The target is UV02_C0005G0003, a protein of the UPF0235 family from Candidatus Kuenenbacteria, or possibly one domain of it. Its binding site lay across several strands and neighboring loops, where hydrophobic side chains sat among basic ones.

Target sequence: MIIKAKVTPKAKVNKVTQLDDTHFEIHTMAAPDKGKANDAMIKLLAKHLGLSPSSFNIIKGATSRHKLVRIK

The starting design was a 74-residue helical minibinder: SNEERQREIEFLIRIIQILDSRIQAPERRIRRIERRGRRSGEDKEAIRFLEREIRMLEAIAEVVERRLMKVANQ

The two are predicted to dock like this:
């Protein structure tokens, strides 16, 4: 399964908004640099979907707010 | 067949990753030019050329991404 995630770092709260089956918006308090926002996004998505963080792999956009993520 | 579908998914992912990688170089060059603060016509033309290259690569990536989303998520 492949999803699209838009990540907003340095947000006031951590929040996941599921727009549809494959589109998500993630707000994270984490800083945007050096994978911190990516790690936070994965944790928030994992919690929202009831999956292990190890199920998630970023295919594209590791340094971009618009990410393509594969779920095992 | 499911194996053909999985092969297509892996192929499309590879293409997307190649395109994403190719966008990074012109993006870095634009940032370097902008940091210098120079306002030469040559700098403006260079940025315009690099932006066009980025737009073309992004357009291709979008088409491939739409196909990938369709195949992977049925």
């Amino acid at each position: 399964m492949i999803i699209k995630a838009k990540v907003t770092p340095k947000a006031k709260v951590n929040k996941v908004t599921q727009l549809d089956d494959t589109h998500f918006e993630i707000h994270t308090m984490a800083a945007p640099d050096k994978g911190k926002a990516n790690d936070a996004m994965i944790k928030l998505l994992a919690k929202h979907l009831g999956l292990s963080p190890s199920s998630f792999n970023i295919i594209k956009g590791a340094t971009s707010r618009h990410k393509l993520v594969r779920i095992k | 067949s499911n194996e053909e579908r999985q092969r297509e998914i892996e192929f499309l992912i590879r293409i997307i990753q190649i395109l994403d990688s190719r966008i990074q170089a012109p993006e870095r060059r634009i940032r370097r030019i902008e940091r210098r603060g120079r306002r030469s016509g040559e700098d403006k033309e260079a940025i315009r050329f690099l932006e066009r290259e980025i737009r073309m690569l992004e357009a291709i990536a979008e088409v491939v991404e739409r196909r990938l989303m369709k195949v992977a998520n049925q």

The binder's first helix lay against the target's I59, K60, L68 and R70, while its second reached I2, K4, T22 and K60. All structures and outcomes described here were computed, not measured. Each candidate was made from the baseline, the best design up to that point, and mutations always refer to the binder.

The first candidate carried I18A/D20S, both in helix 1. I18 had no stable contact, while D20 rested against the target's K60. The result was essentially unaltered predicted binding. A18 stayed clear of the target and S20 only grazed K60, though E65 gained contact with the target's L68. Neither mutation was kept.

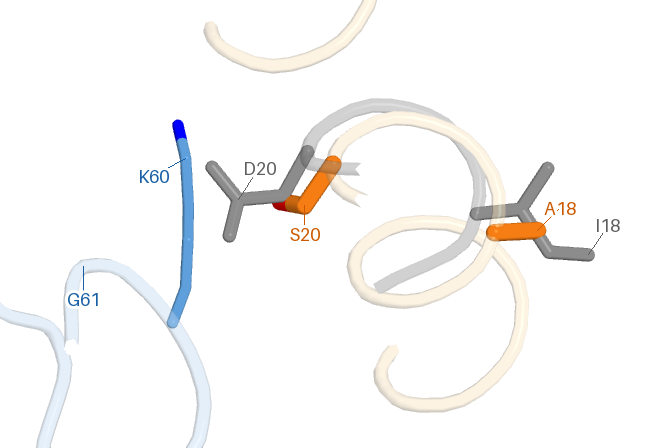
I18A/D20S near target K60 and G61, with old side chains in gray, new ones in orange and target residues in blue. Here and below, any dashes link polar atoms that lie close in one sampled model; the text counts only contacts that most of the models share.

In I13V/A72Q, the helix 1 isoleucine had touched the target's I59 and R70, and the helix 2 alanine its I2. Computationally, this binder compared favorably with the baseline and replaced it. V13 retained the I59 contact, while Q72 reached M1 and I2 and hydrogen-bonded to the I2 backbone. The binder's Q17 and N73 lost their backbone bonds. Glutamine's longer, polar side chain may suit this exposed backbone, but its effect was not separated from valine's.

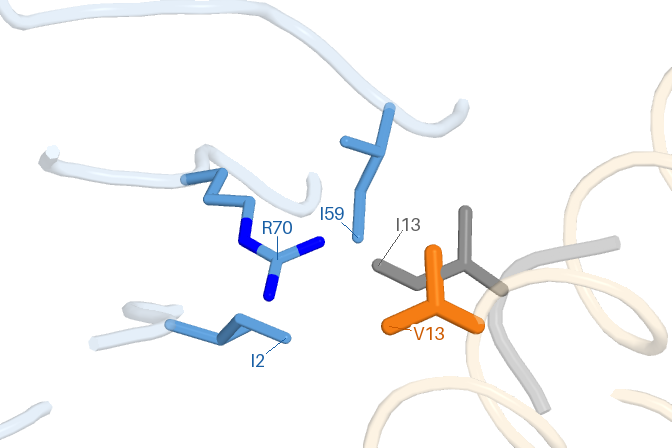
I13V beside target I2, I59 and R70.

Q6E/E10D altered the early part of helix 1, where Q6 made no lasting contact and E10 formed a salt bridge with the target's R70. This variant was the stronger predicted binder and became the baseline. D10 preserved the bridge, and E6 came just within reach of R70. A second carboxylate near the arginine plausibly helped, though either mutation could have been responsible.

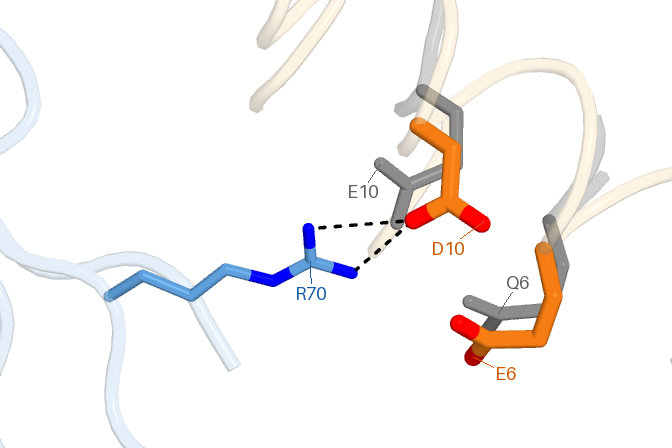
Q6E/E10D beside target R70.

E6D/Q72E changed the glutamate that grazed the target's R70 and the glutamine bonded to its I2 backbone. The modelled variant associated far less readily than the baseline. D6 lost contact, while E72 traded the I2 bond for one to the M1 backbone and formed a salt bridge with R70. The binder's E58 and A61, on helix 2, lost their hold on K60. New polar contacts elsewhere apparently did not compensate.

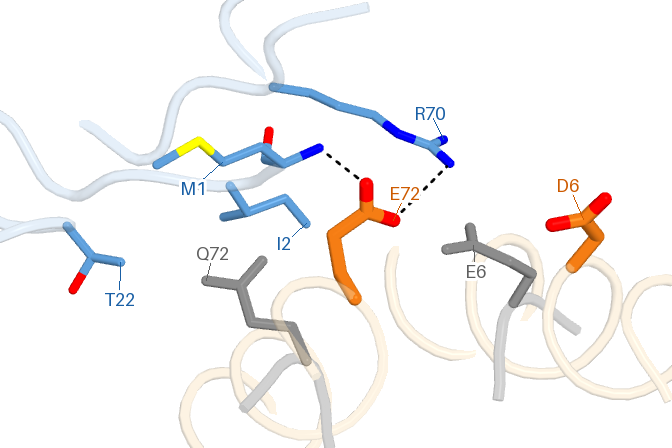
E6D/Q72E with target M1, I2, T22 and R70.

Next came D20E/I60M. In the baseline, D20 both touched the target's K60 and hydrogen-bonded to the backbone of its loop residue G61, while the binder's I60 lay outside the interface. The predicted interaction kept about the same strength, and the baseline stood. E20 reproduced both contacts and M60 made none, suggesting that either acidic side chain could serve at position 20.

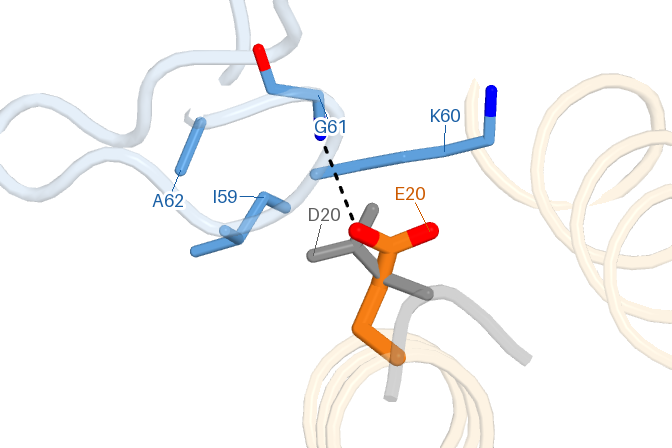
D20E beside target I59, K60, G61 and A62.

E58D shortened the helix 2 residue that formed a salt bridge with the target's K60. It produced weaker predicted binding and was dropped. D58 still made the bridge, so the contacts offered no clear explanation.

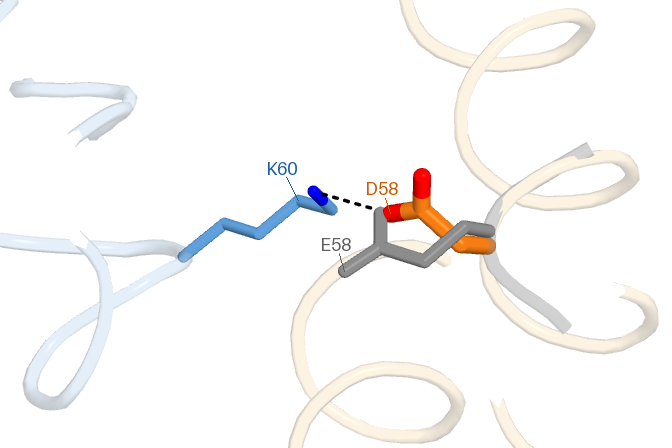
E58D beside target K60.

E6W placed a large aromatic residue where glutamate had lightly touched the target's R70. In the calculation, it bound unfavorably compared with the baseline. W6 found no stable contact, so the likely cost was the loss of a negative charge within reach of the arginine.

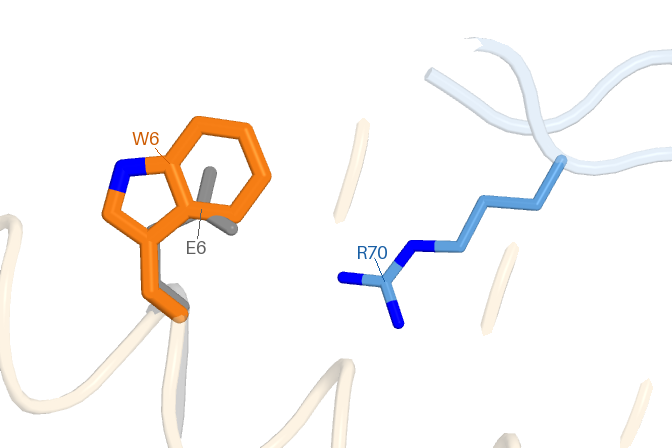
E6W near target R70.

A61V/E65R changed two helix 2 residues that touched the target's K60. E65 also formed a salt bridge with that lysine and contacted the target's L68. This variant was by far the weaker predicted binder. V61 still met K60, but R65 left it and lay against L68 and K4. Repulsion between R65 and K4 was a plausible cause, although the bulkier valine could have contributed.

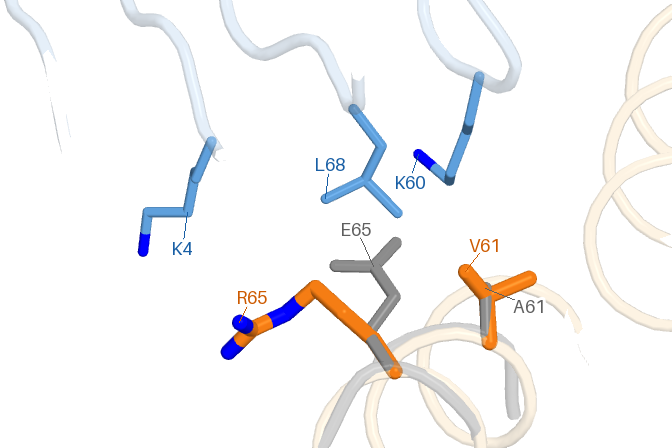
A61V/E65R among target K4, K60 and L68.

D20Y/M69W introduced two aromatic residues. D20 had engaged the target's K60 and G61, and M69, on helix 2, its I2 and T22. The modelled complex formed much less readily than the baseline's. The binder shifted, with Y20 now touching T63 and H66 and hydrogen-bonding to K4, and W69 bonding to T22 but leaving I2. The salt bridges from D10 and E58 disappeared. The rings may have been too large for the original arrangement.

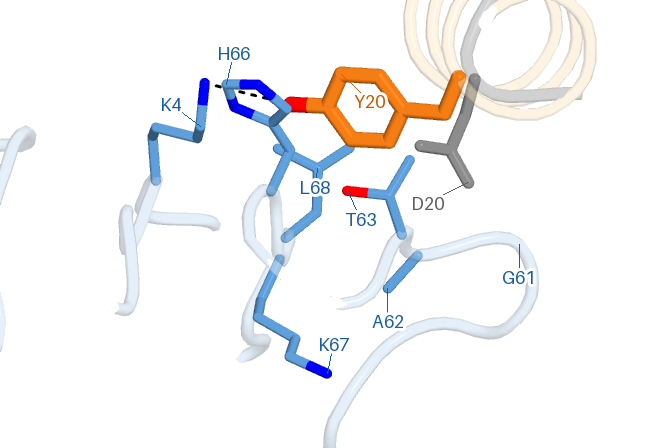
D20Y with target K4, G61, T63 and H66, the earlier binder superimposed on the new pose.

D20S was then tested alone, replacing the aspartate that contacted the target's K60 and G61. The predicted interaction lost a great deal of strength. S20 scarcely reached K60 and lacked the G61 bond, while the binder's I16 and E58 also lost contacts. The same mutation had been tolerated alongside I18A in the starting design, where D20 had no such bond to lose. Its cost therefore seemed to depend on the surrounding design.

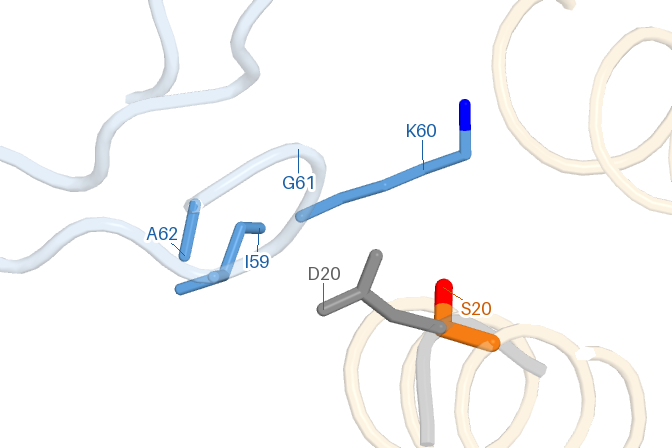
D20S beside target I59, K60, G61 and A62.

D10Y/A61G replaced the aspartate paired with the target's R70 and the alanine resting on its K60. The outcome was much weaker predicted binding. Neither new residue held a contact, and the bridge from E58 to K60 vanished too. Tyrosine lacks the charge to pair with arginine, and glycine tends to loosen a helix, so either could have been at fault.

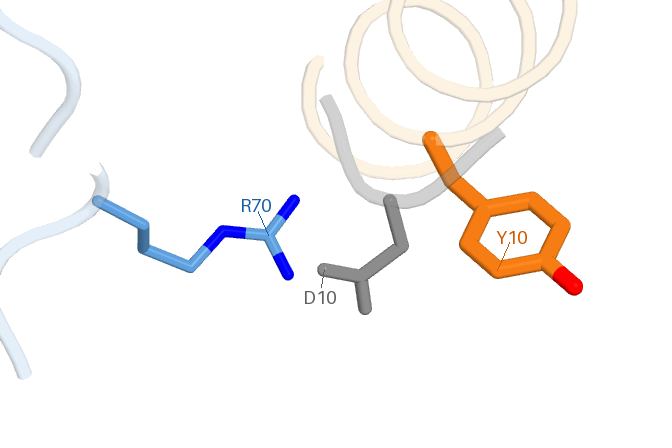
D10Y near target R70.

V13K/I16M altered two hydrophobic residues of helix 1. V13 had sat against the target's I59, and I16 against its K60 and L68. Computationally, this binder fared far worse than the baseline, and it could not be placed reliably on the target. A lysine facing a greasy, positively charged surface was a reasonable suspect, but there were no dependable contacts to confirm this.

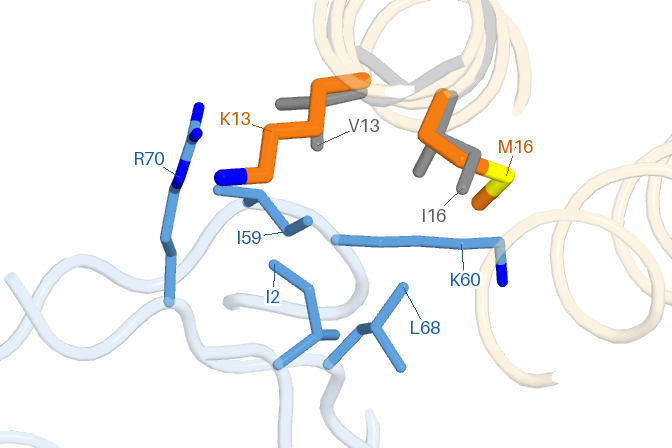
V13K/I16M laid onto the earlier design's pose, near target I59, K60, L68 and R70.

In E27D/A61P, the helix 1 glutamate had hydrogen-bonded to the target's loop residue T63, and the alanine had touched its K60. This variant was much the weaker predicted binder. D27 hardly reached T63, and although P61 still met K60, the bridge from E58 was lost. Proline may have distorted helix 2, with the missing hydrogen bond a possible further cost.

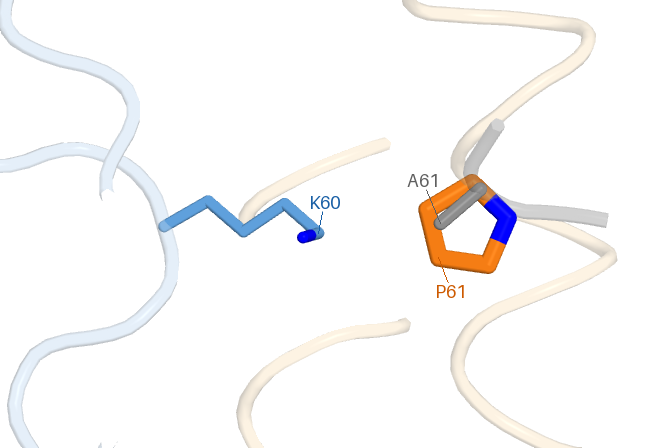
A61P beside target K60.

V13A/D20L trimmed the valine on the target's I59 and put a hydrophobic residue in place of the aspartate at its K60 and G61. The variant was predicted to associate far less readily, and no trustworthy binding arrangement emerged. Alanine offers less packing surface and leucine's side chain cannot hydrogen-bond, so both contacts may have suffered.

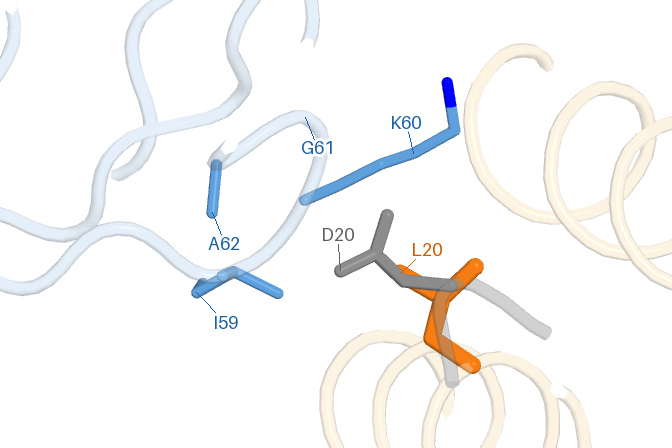
D20L beside target I59, K60, G61 and A62.

E65I removed the glutamate that touched the target's L68 and formed a salt bridge with its K60. The predicted interaction gained strength, and this candidate became the baseline. I65 contacted only L68. A nonpolar side chain probably suited that leucine well enough to outweigh the lost bridge, particularly with the binder's D20 and E58 still at K60.

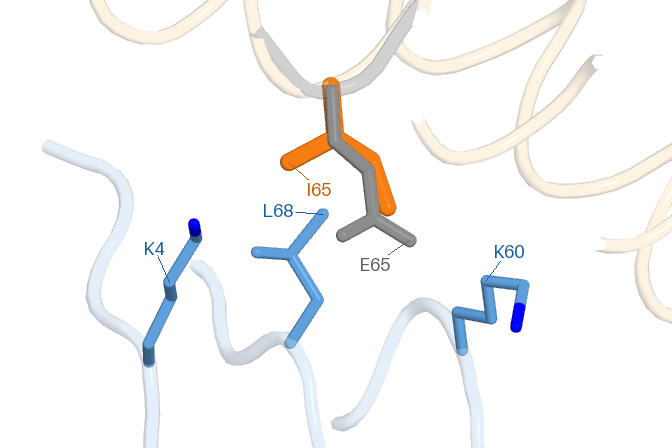
E65I among target K4, K60 and L68.

D43S/L68A changed two helix 2 residues. D43 was away from the interface, while the binder's L68 lay against the target's I2. Predicted binding was about unchanged, and the mutations were not kept. S43 made no contact, A68 only brushed I2 and M69 left it, but V13 gained contact with R70 and M69 with K4. These gains may have offset the losses.

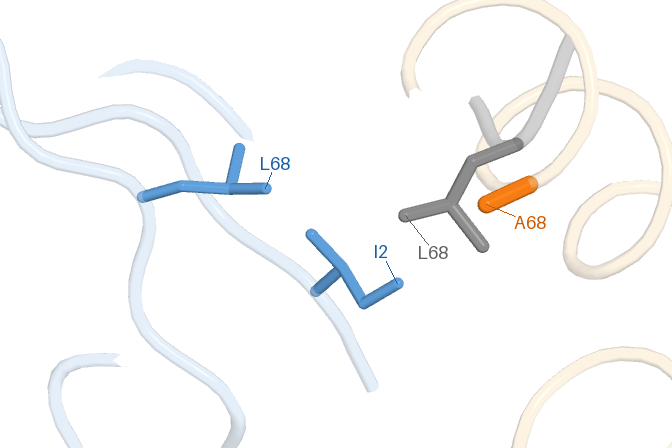
L68A with the target's I2 and L68.

The best design overall was the E65I candidate, which carried Q6E/E10D/I13V/E65I/A72Q and was predicted to bind far better than the starting design, with a confidently modelled interface.

Final sequence: SNEEREREIDFLVRIIQILDSRIQAPERRIRRIERRGRRSGEDKEAIRFLEREIRMLEAIAEVVIRRLMKVQNQ

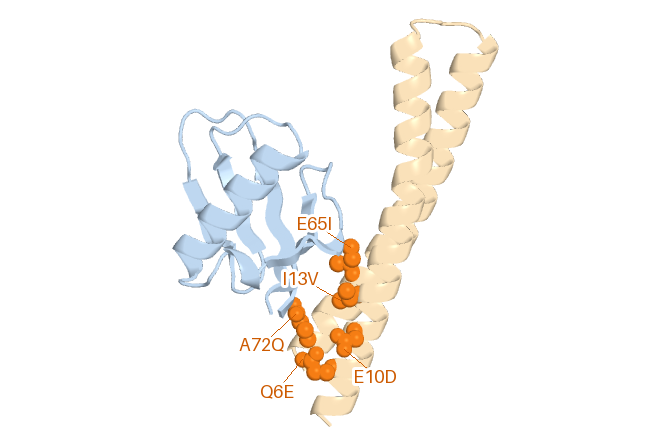
The final complex, with the target in pale blue, the binder in pale orange and side chains that differ from the start as orange spheres.

For this target, the predictions favored hydrophobic packing bordered by acidic side chains. The binder's E6 and D10 both formed salt bridges with the target's R70 in the final model. Around the target's K60, they favored glutamate at 58, alanine at 61, and an acid at 20 able to reach the G61 backbone. Medium-sized aliphatic residues, V13, I16 and I65, covered the target's I59 and L68, with Q17 also resting on I59. At the target's I2, Q72 supplied a backbone hydrogen bond and M69 and L68 added packing, although the leucine appeared dispensable.

The predictions argued against aromatic residues at 6, 10, 20 and 69, positive charges at 13 and 65, glycine or proline at 61, and shortened acids at 6 and 58. Most of these were tested only in pairs, so their individual effects remained uncertain. Salt bridges alone were a poor guide, since giving one up for a hydrophobic residue at 65 improved predicted binding.